The starting design is an antibody Fv that has no well-defined seat on its target, the diversity-generating retroelement protein Avd. All structures and all shifts in binding described here come from computation, not from experiment.

The target sequence is: MQESPIFTRTYDLLRWLLAATRKFPREQRFVLAARVQDAAFDVQAAITAAAQDRSHTAEHLVAADVALALLRKHLLLCHDMALLSADQYRHASELTAEVGRLLGTWRKRAGGES

The starting design is: VH: QVQLQESGPGLVKPSQTLSLTCSFSGFLLFLKILATGWIRQPSGKGLEWLAHINSKDKKYYNPSLKSRLTISKDTSKNQVSLKITSVTAADTAVYFCARIDDKVLIILSWGQGTLVTVSS VL: DIQMTQSTSSLSASVGDRVTITCRASQSISGEVNWYQQKPGKAVKLLIYWADNLLSGVPSRFSGSGSGTDYTLTISSLQQEDFATYFCQQGYSPSITFGQGTKLEIK

This is the structural model for those sequences.
Amino acid sequence: MQESPIFTRTYDLLRWLLAATRKFPREQRFVLAARVQDAAFDVQAAITAAAQDRSHTAEHLVAADVALALLRKHLLLCHDMALLSADQYRHASELTAEVGRLLGTWRKRAGGES
Amino acid sequence: QVQLQESGPGLVKPSQTLSLTCSFSGFLLFLKILATGWIRQPSGKGLEWLAHINSKDKKYYNPSLKSRLTISKDTSKNQVSLKITSVTAADTAVYFCARIDDKVLIILSWGQGTLVTVSS
Amino acid sequence: DIQMTQSTSSLSASVGDRVTITCRASQSISGEVNWYQQKPGKAVKLLIYWADNLLSGVPSRFSGSGSGTDYTLTISSLQQEDFATYFCQQGYSPSITFGQGTKLEIK
């Protein structure tokens, strides 16, 4: 049995973000770092729900899309506040883009079964 | 078998109370708890949000209709209900159940809608 | 309440046309506009959220733009399946409001 790539890529994103945000100054760790971490975990929760709650897969995939977009907004703010370097922000953007591509593929499959 | 399903009376007389029920299906209730609400569309007209209730039982009502609206939730049955009191012909519409991310106020999914006619 | 105005109620176009649908808010809403597609017999669908975020899986011919009070939905090359009614919705205020809708019809 193969794991779906979206779960692996989301896990990779989470691991990277936890490491990167742990290095934030103390005052940002409890505010902006927490916001980034929460949005990333919301993506994971939503794709997990999409797999487990099959009667509402499409709804959960929309929730995942929105959570991923919110994560990107928080990452931009982290970059603007110099909490992420240009290289770190580019890498985070590549990770979120890969999750986004896989999410889009899944949404097309879920919507096309009719 | 698996979708947002609106249930309503079809026809209601003026001055009576209109009752609507939205039913969900699924087996992972705590993972799918978002806000559930109601939006209506009078024939040939636009969409009007009525109310929604979130997973913490906080209720939000359209201010222009608030005195006539009651939203409630039965989590054991996966149902959300709306009552509209003192109906008139202006309440004739298709009524949609909707799932709403109430943190960002985006409507994630819509039911097919149920027509309610108020005959005057 | 924040009023959302779609000044055009009906728009005729042909397959292949570029179509623009506008939406104006009664106050600045900081890009918190969502766009929906409604077809008879089908569930209403989200297309774009926060003015310009295309929902994954929606065709790339759809795009959104705008800021402050003025927002647009654009279809770059209209397809047969795009004939529908389009609604904007603000999410800035807890009192959710919609535009009146713009019906896109075959010319």
């Amino acid at each position: 049995m193969q794991e779906s790539p979206i779960f692996t890529r989301t896990y990779d994103l989470l691991r990277w973000l936890l490491a990167a945000t742990r290095k934030f100054p103390r005052e940002q760790r409890f505010v902006l770092a927490a916001r980034v971490q929460d949005a990333a975990f919301d993506v994971q929760a939503a794709i997990t729900a999409a797999a487990q709650d099959r009667s509402h897969t499409a709804e959960h995939l929309v929730a995942a899309d929105v959570a991923l977009a919110l994560l990107r907004k928080h990452l931009l703010l982290c970059h603007d506040m110099a909490l992420l370097s240009a290289d770190q922000y580019r890498h985070a953007s590549e990770l979120t883009a890969e999750v986004g591509r896989l999410l889009g593929t899944w949404r097309k499959r879920a919507g096309g079964e009719s | 078998q698996v979708q947002l399903q609106e249930s309503g009376p079809g026809l209601v007389k003026p001055s009576q109370t209109l009752s609507l029920t939205c039913s969900f299906s699924g087996f992972l209730l705590f993972l799918k708890i978002l806000a559930t609400g109601w939006i209506r569309q009078p024939s040939g007209k636009g969409l009007e949000w009525l109310a929604h209730i979130n997973s913490k039982d906080k209720k939000y009502y359209n201010p222009s209709l608030k005195s006539r609206l009651t939203i409630s939730k039965d989590t054991s049955k996966n149902q959300v209900s709306l009552k509209i009191t003192s109906v008139t012909a202006a309440d004739t519409a298709v009524y949609f159940c909707a799932r709403i991310d109430d943190k960002v106020l985006i409507i994630l999914s819509w039911g097919q809608g149920t027509l309610v006619t108020v005959s005057s | 309440d924040i009023q959302m105005t779609q000044s055009t109620s009906s728009l005729s176009a042909s397959v292949g046309d570029r179509v623009t649908i506008t939406c104006r808010a009664s106050q600045s809403i900081s890009g918190e506009v969502n766009w929906y597609q409604q077809k008879p017999g089908k569930a209403v669908k989200l297309l774009i959220y926060w003015a310009d975020n295309l929902l994954s899986g929606v065709p790339s011919r759809f795009s959104g733009s705008g800021s402050g009070t003025d927002y647009t939905l654009t279809i770059s090359s209209l397809q047969q399946e795009d004939f529908a009614t389009y609604f904007c919705q603000q999410g800035y205020s807890p009192s959710i409001t919609f535009g009146q809708g713009t019906k896109l019809e075959i010319k």

Residues are numbered consecutively along each chain, without an antibody numbering scheme. Binder residues are marked VH or VL, and all others belong to Avd. Each round applies one or more swaps to the incumbent, the best design so far.

Round 1 combines VH F27N+L31M in CDR-H1 with VL W50I in CDR-L2, at positions with no assignable contacts. The predicted effect is negative, and the starting design stays. The variant cannot be placed reliably either, so contacts offer no explanation.

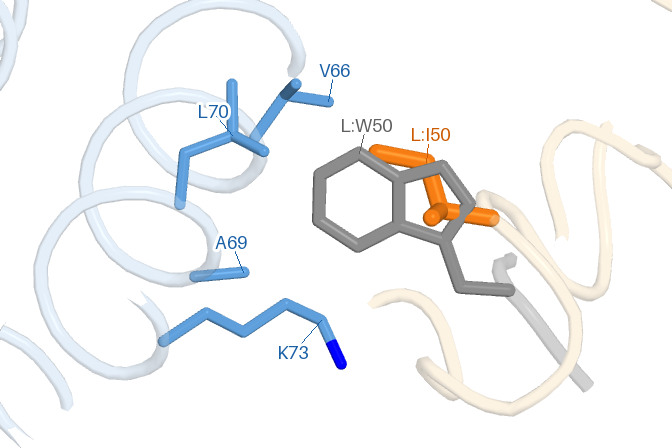
VL W50I beside target V66, A69, L70 and K73, with the old side chain gray, the new one orange and target residues blue. Throughout, dashed lines are the polar contacts of just the one model drawn; the text follows the consensus of the predictions, so the two can differ.

Round 2 pairs VH G26H in CDR-H1 with VL Y49N in the framework, again without known partners for the old residues. Computed binding goes down. The Fv remains unsettled, leaving the cause open.

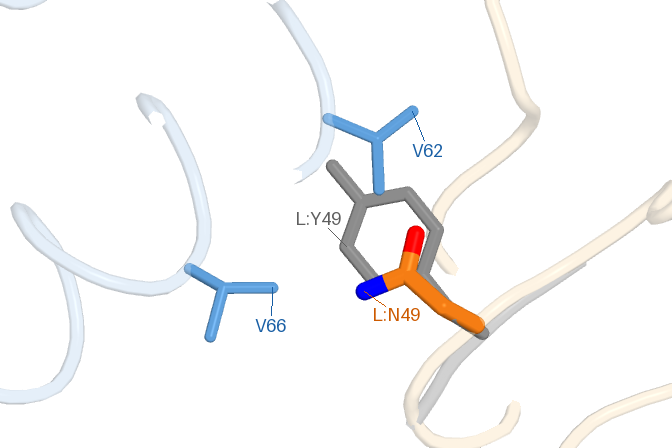
VL Y49N near target V62 and V66, with the old binder laid onto the new pose.

Round 3 makes the single swap VH D101N in CDR-H3, where the aspartate has no established contact. The predicted effect is strongly positive, and the variant becomes the incumbent. The Fv now takes a defined position, in which VH N101 only grazes target V66. So light a contact hardly explains the gain. More plausibly, replacing a carboxylate with a neutral amide of similar size eases the approach to an acidic surface bearing D42, E59 and D65.

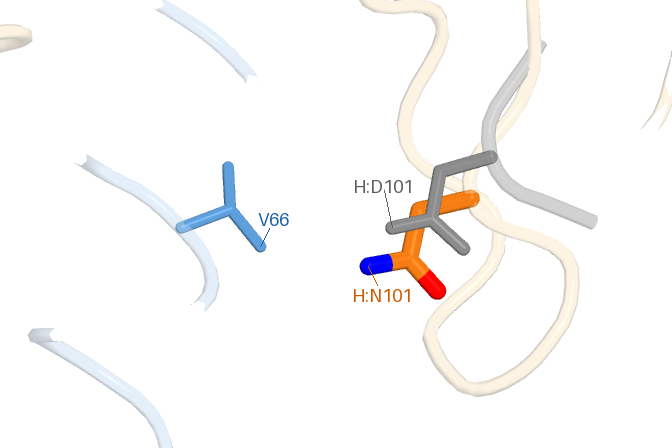
VH D101N next to target V66.

Round 4 tries VH L31I with VL S30L+L55F. VH L31 brushes target H60, VL S30 has no lasting partner, and VL L55 rests against V62, D65 and R107. Computed binding falls steeply. The defined pose disappears, perhaps because a rigid ring fits poorly in the space of VL L55, although any of the swaps could be responsible.

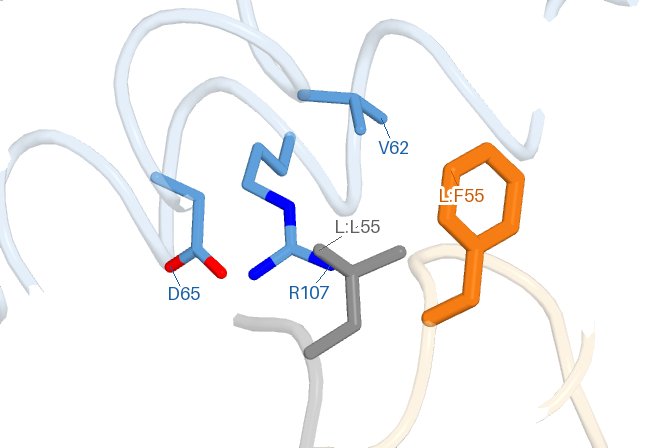
VL L55F among target V62, D65 and R107.

Round 5 introduces VH K103W, replacing a CDR-H3 lysine that forms a salt bridge with target D42. This is expected to reduce affinity greatly. The variant has no dependable placement, which suggests that this incumbent relies on a polar partner for D42 and that tryptophan alone cannot make up for its removal.

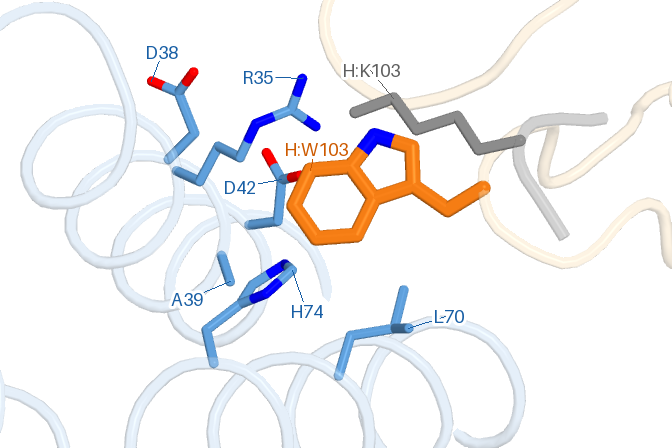
VH K103W with target R35, D38, A39, D42, L70 and H74.

Round 6 joins VH F27N+L31Y to VL L55W. VH F27 lies against target D53, VH L31 skims H60, and VL L55 meets V62, D65 and R107. The predicted effect is strongly negative, and the pose becomes uncertain. Loss of the ring at VH 27 and crowding at VL 55 are both plausible causes, but neither is isolated.

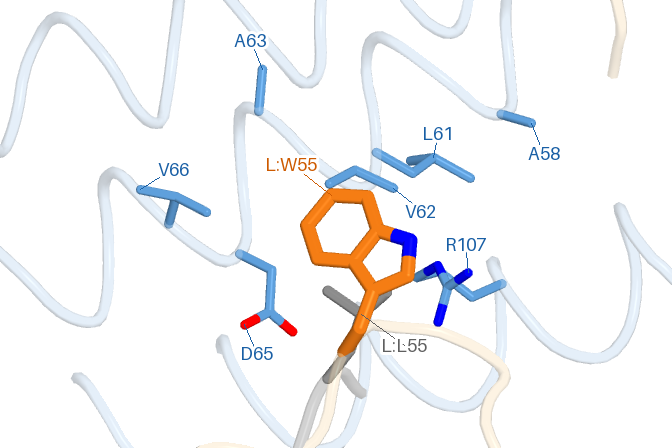
VL L55W, laid onto the earlier design's pose, with target A58, L61, V62, A63, D65, V66 and R107.

Round 7 tests VH L34D+I106Y, where the leucine lightly touches target E59 and A63 and the isoleucine sits on V66. Computed binding drops sharply, and no clear pose remains. The aspartate may be repelled by E59, while tyrosine may be too large for the hydrophobic contact with V66.

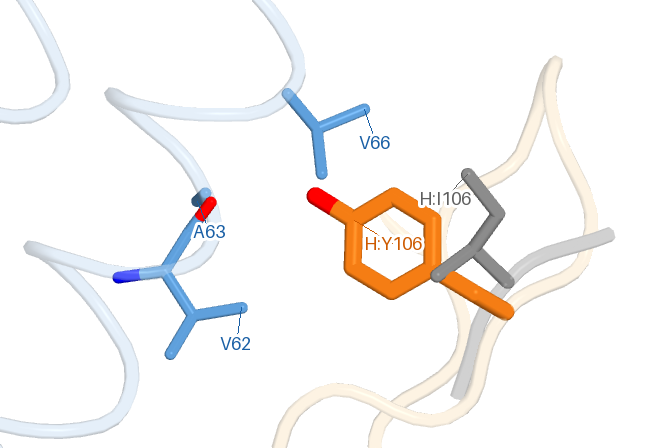
VH I106Y, laid onto the earlier design's pose, near target V62, A63 and V66.

Round 8 makes VL D52S at a CDR-L2 position with no persistent target contact. The predicted effect is neutral, so the incumbent stays. The serine also finds no partner. Elsewhere VH K32 gains salt bridges to D38 and D42, a reminder that added contacts need not improve computed binding.

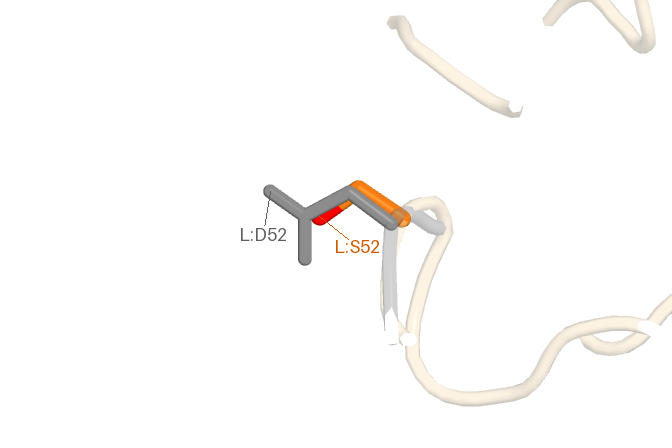
VL D52S, with no target residue close enough to be drawn.

Round 9 applies VH F27Y+L108W+S109T. The phenylalanine contacts target D53, the leucine covers V62, A63 and V66, and the serine lies against E59 and hydrogen-bonds to it. Together the swaps are expected to reduce affinity severely. The Fv loses its defined seat. Every side chain grows, and tryptophan on the closely approached helix is a likely, though unproven, source of crowding.

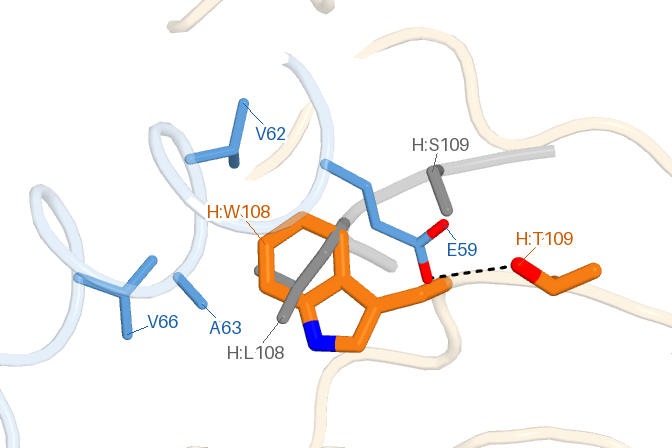
VH L108W+S109T beside target E59, V62, A63 and V66.

Round 10 brings VH N101D+K103D, replacing the asparagine that grazes target V66 and the lysine paired with D42. Computed binding goes far down, and the placement is no longer reliable. Both swaps make CDR-H3 more negative, so repulsion from the acidic surface is a reasonable reading, consistent with round 3.

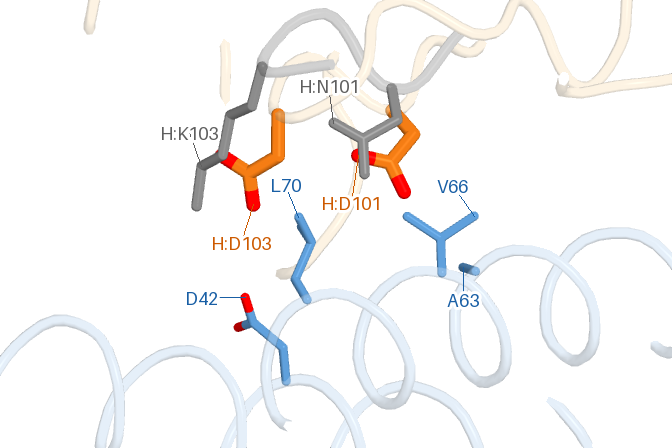
VH N101D+K103D with target D42, A63, V66 and L70.

Round 11 combines VH L28F with VL D52S; neither old residue keeps a steady hold on Avd. The predicted effect is positive, and both swaps are carried forward. VH F28 settles against A49, Q52 and D53, VH K32 gains a salt bridge to D38, and VL S52 stays free. Since VL D52S alone is neutral, the gain probably comes from the phenylalanine, whose ring offers a broad surface to the end of a target helix.

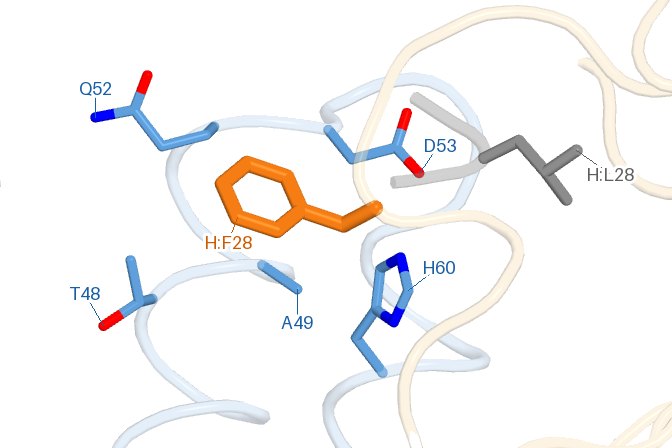
VH L28F near target T48, A49, Q52, D53 and H60, with the old binder laid onto the new pose.

Round 12 tries VH F30L+I33S+K103W. The phenylalanine has no regular partner, the isoleucine leans on target D42, and the lysine forms its salt bridge with that same aspartate. Computed binding goes up, giving a new incumbent. VH L30 brushes D42 and A45, VH S33 hydrogen-bonds to D42 through both backbone and side chain, and VH W103 lies against D38 and L70. The surroundings shift too: VH Q3 reaches H56, VH F27 takes over A49 from VH F28, and VH F28 meets E59 as VH R99 loses its packing and salt bridge there.

The contrast with round 5 suggests that tryptophan becomes acceptable once CDR-H1 supplies polar partners for the target's aspartates. No variant separates these swaps in this background, however, so the credit belongs to the set.

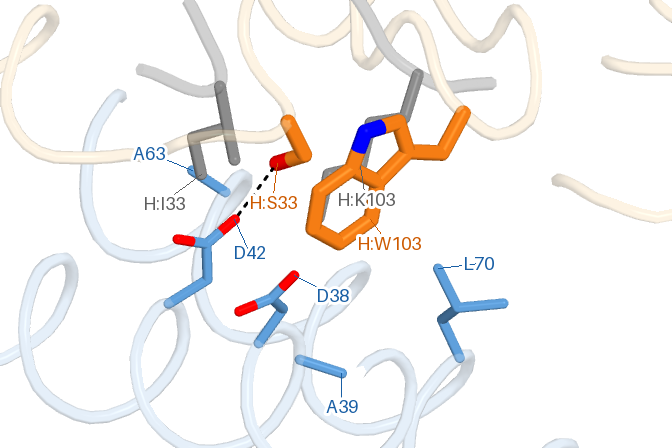
VH I33S+K103W with target D38, A39, D42, A63 and L70.

Round 13 makes VH K32P, at a lysine with a salt bridge to target D38 and a backbone hydrogen bond to D42. The swap is expected to reduce affinity and is not kept. Proline makes only glancing contact with D42, and neighbouring residues trade partners, with VH S25 moving its hydrogen bond from D53 to H56. Proline has neither a charge nor a backbone NH and also constrains the loop, which probably accounts for the loss.

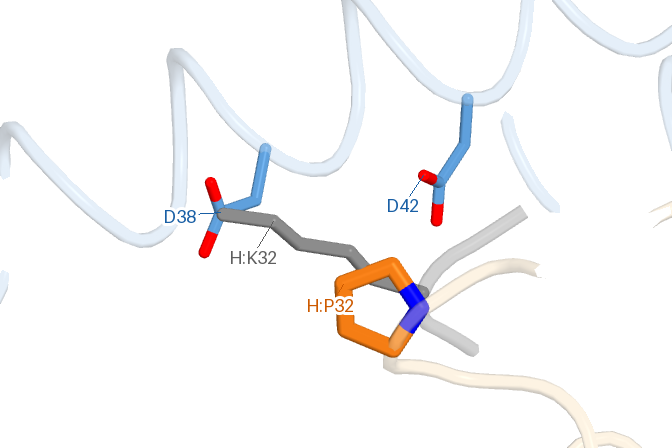
VH K32P beside target D38 and D42.

Round 14 tests VH L108F, where leucine spans target V62, A63 and V66. The predicted effect is negative. Phenylalanine keeps V62 and A63 but not V66. VL Y49 also leaves V66, VH L31 leaves A45 and VH Q3 leaves H56, although VH R99 regains its salt bridge to E59. The flat ring seems to fit this helix less well than a branched aliphatic side chain.

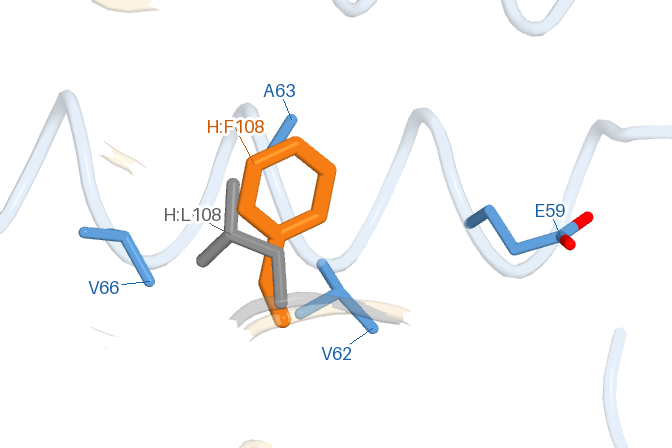
VH L108F with target E59, V62, A63 and V66.

Round 15 introduces VH L34A, at a leucine that by now has no sustained contact with Avd. This is expected to enhance affinity, and the variant takes over as incumbent. Alanine makes no steady contact either, but VH R99 gains a hydrogen bond to H60 while VH F28 releases E59. The benefit appears indirect, possibly because a small, uncharged residue lets the adjacent loops settle.

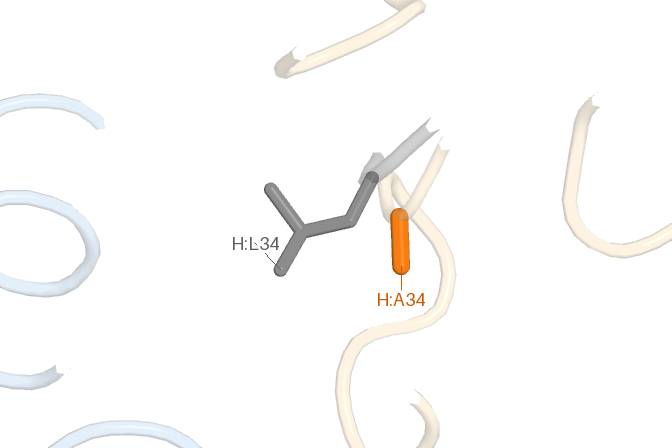
VH L34A, with no target residue near enough to be shown.

Round 16 applies VH F27K+S109Y. The phenylalanine covers target A49, Q52 and D53, and the serine sits against E59. Computed binding goes down by a wide margin. VH K27 retains only A49, VH Y109 still meets E59, and the hydrogen bond from VH R99 to H60 is lost. Reduced packing at VH 27, added bulk at VH 109, or both may be to blame.

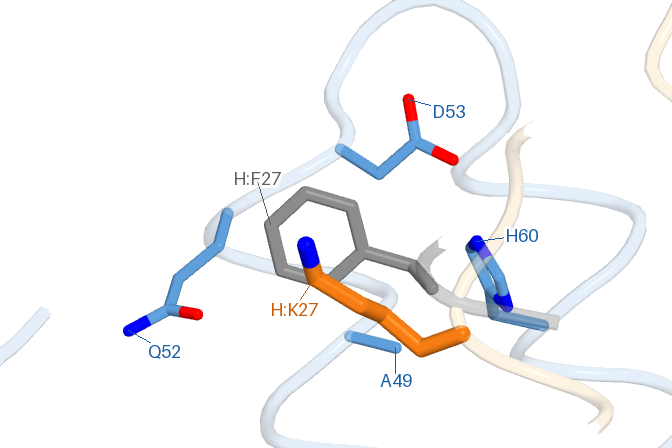
VH F27K near target A49, Q52, D53 and H60.

Round 17 makes VH L108D, again replacing the leucine on target V62, A63 and V66. The predicted effect is negative. Aspartate scarcely reaches V62 and A63, and VL Y49 loses V66. A short, charged side chain presumably covers this nonpolar patch poorly and is costly to remove from water.

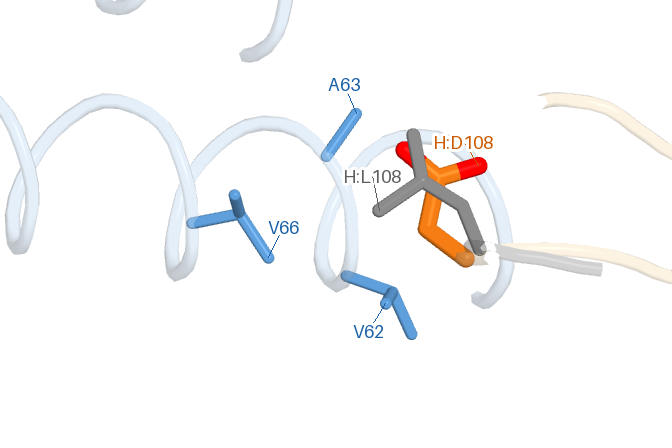
VH L108D beside target V62, A63 and V66.

The best design overall is the incumbent from round 15, which carries VH L28F+F30L+I33S+L34A+D101N+K103W and VL D52S. It has a confidently modelled interface and is predicted to bind far better than the start.

Its sequence is: VH: QVQLQESGPGLVKPSQTLSLTCSFSGFFLLLKSAATGWIRQPSGKGLEWLAHINSKDKKYYNPSLKSRLTISKDTSKNQVSLKITSVTAADTAVYFCARINDWVLIILSWGQGTLVTVSS VL: DIQMTQSTSSLSASVGDRVTITCRASQSISGEVNWYQQKPGKAVKLLIYWASNLLSGVPSRFSGSGSGTDYTLTISSLQQEDFATYFCQQGYSPSITFGQGTKLEIK

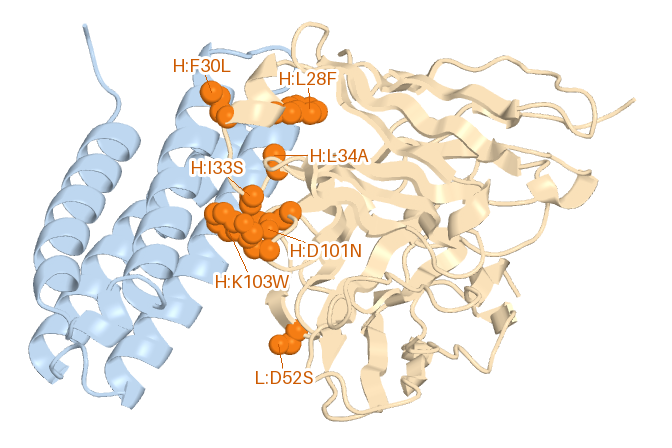
The whole final complex, with Avd pale blue, the binder pale orange and side chains that differ from the start as orange spheres.

The predictions favor a binder that covers the nonpolar helical stretch of Avd from V62 to L70 while giving the surrounding acids polar partners. Aliphatic side chains suit the centre, with VH L108 on V62, A63 and V66, VH I106 on V66 and VH V104 on L70, alongside a neutral VH N101. The light chain extends this cover. VL Y49 contacts V66 and A69 and hydrogen-bonds to D65, VL W50 lies over A69, L70 and K73, VL L55 meets V62, D65 and R107, and VL S56 makes a backbone hydrogen bond to R107.

Around D38 and D42, the favored arrangement is a positive VH K32 and a hydrogen-bonding VH S33, with VH L31 against D42, A45 and A46. Tryptophan at VH 103 is favored only in this company. At the other edge, aromatic VH F27 covers A49, Q52 and D53, and VH F28 ends up on H60. VH S25 and VH R99 add hydrogen bonds to D53 and H60, a small VH S109 rests on E59, and alanine is preferred to leucine at VH 34, outside the direct contacts.

The predictions argue against acidic residues at the contacting positions of CDR-H3, proline at VH 32, an aromatic ring at VH 108, and leaving D42 without a polar partner. Replacing VH F27 or enlarging VL 55, VH 106 or VH 109 also looks unfavorable, though that evidence comes only from combined swaps.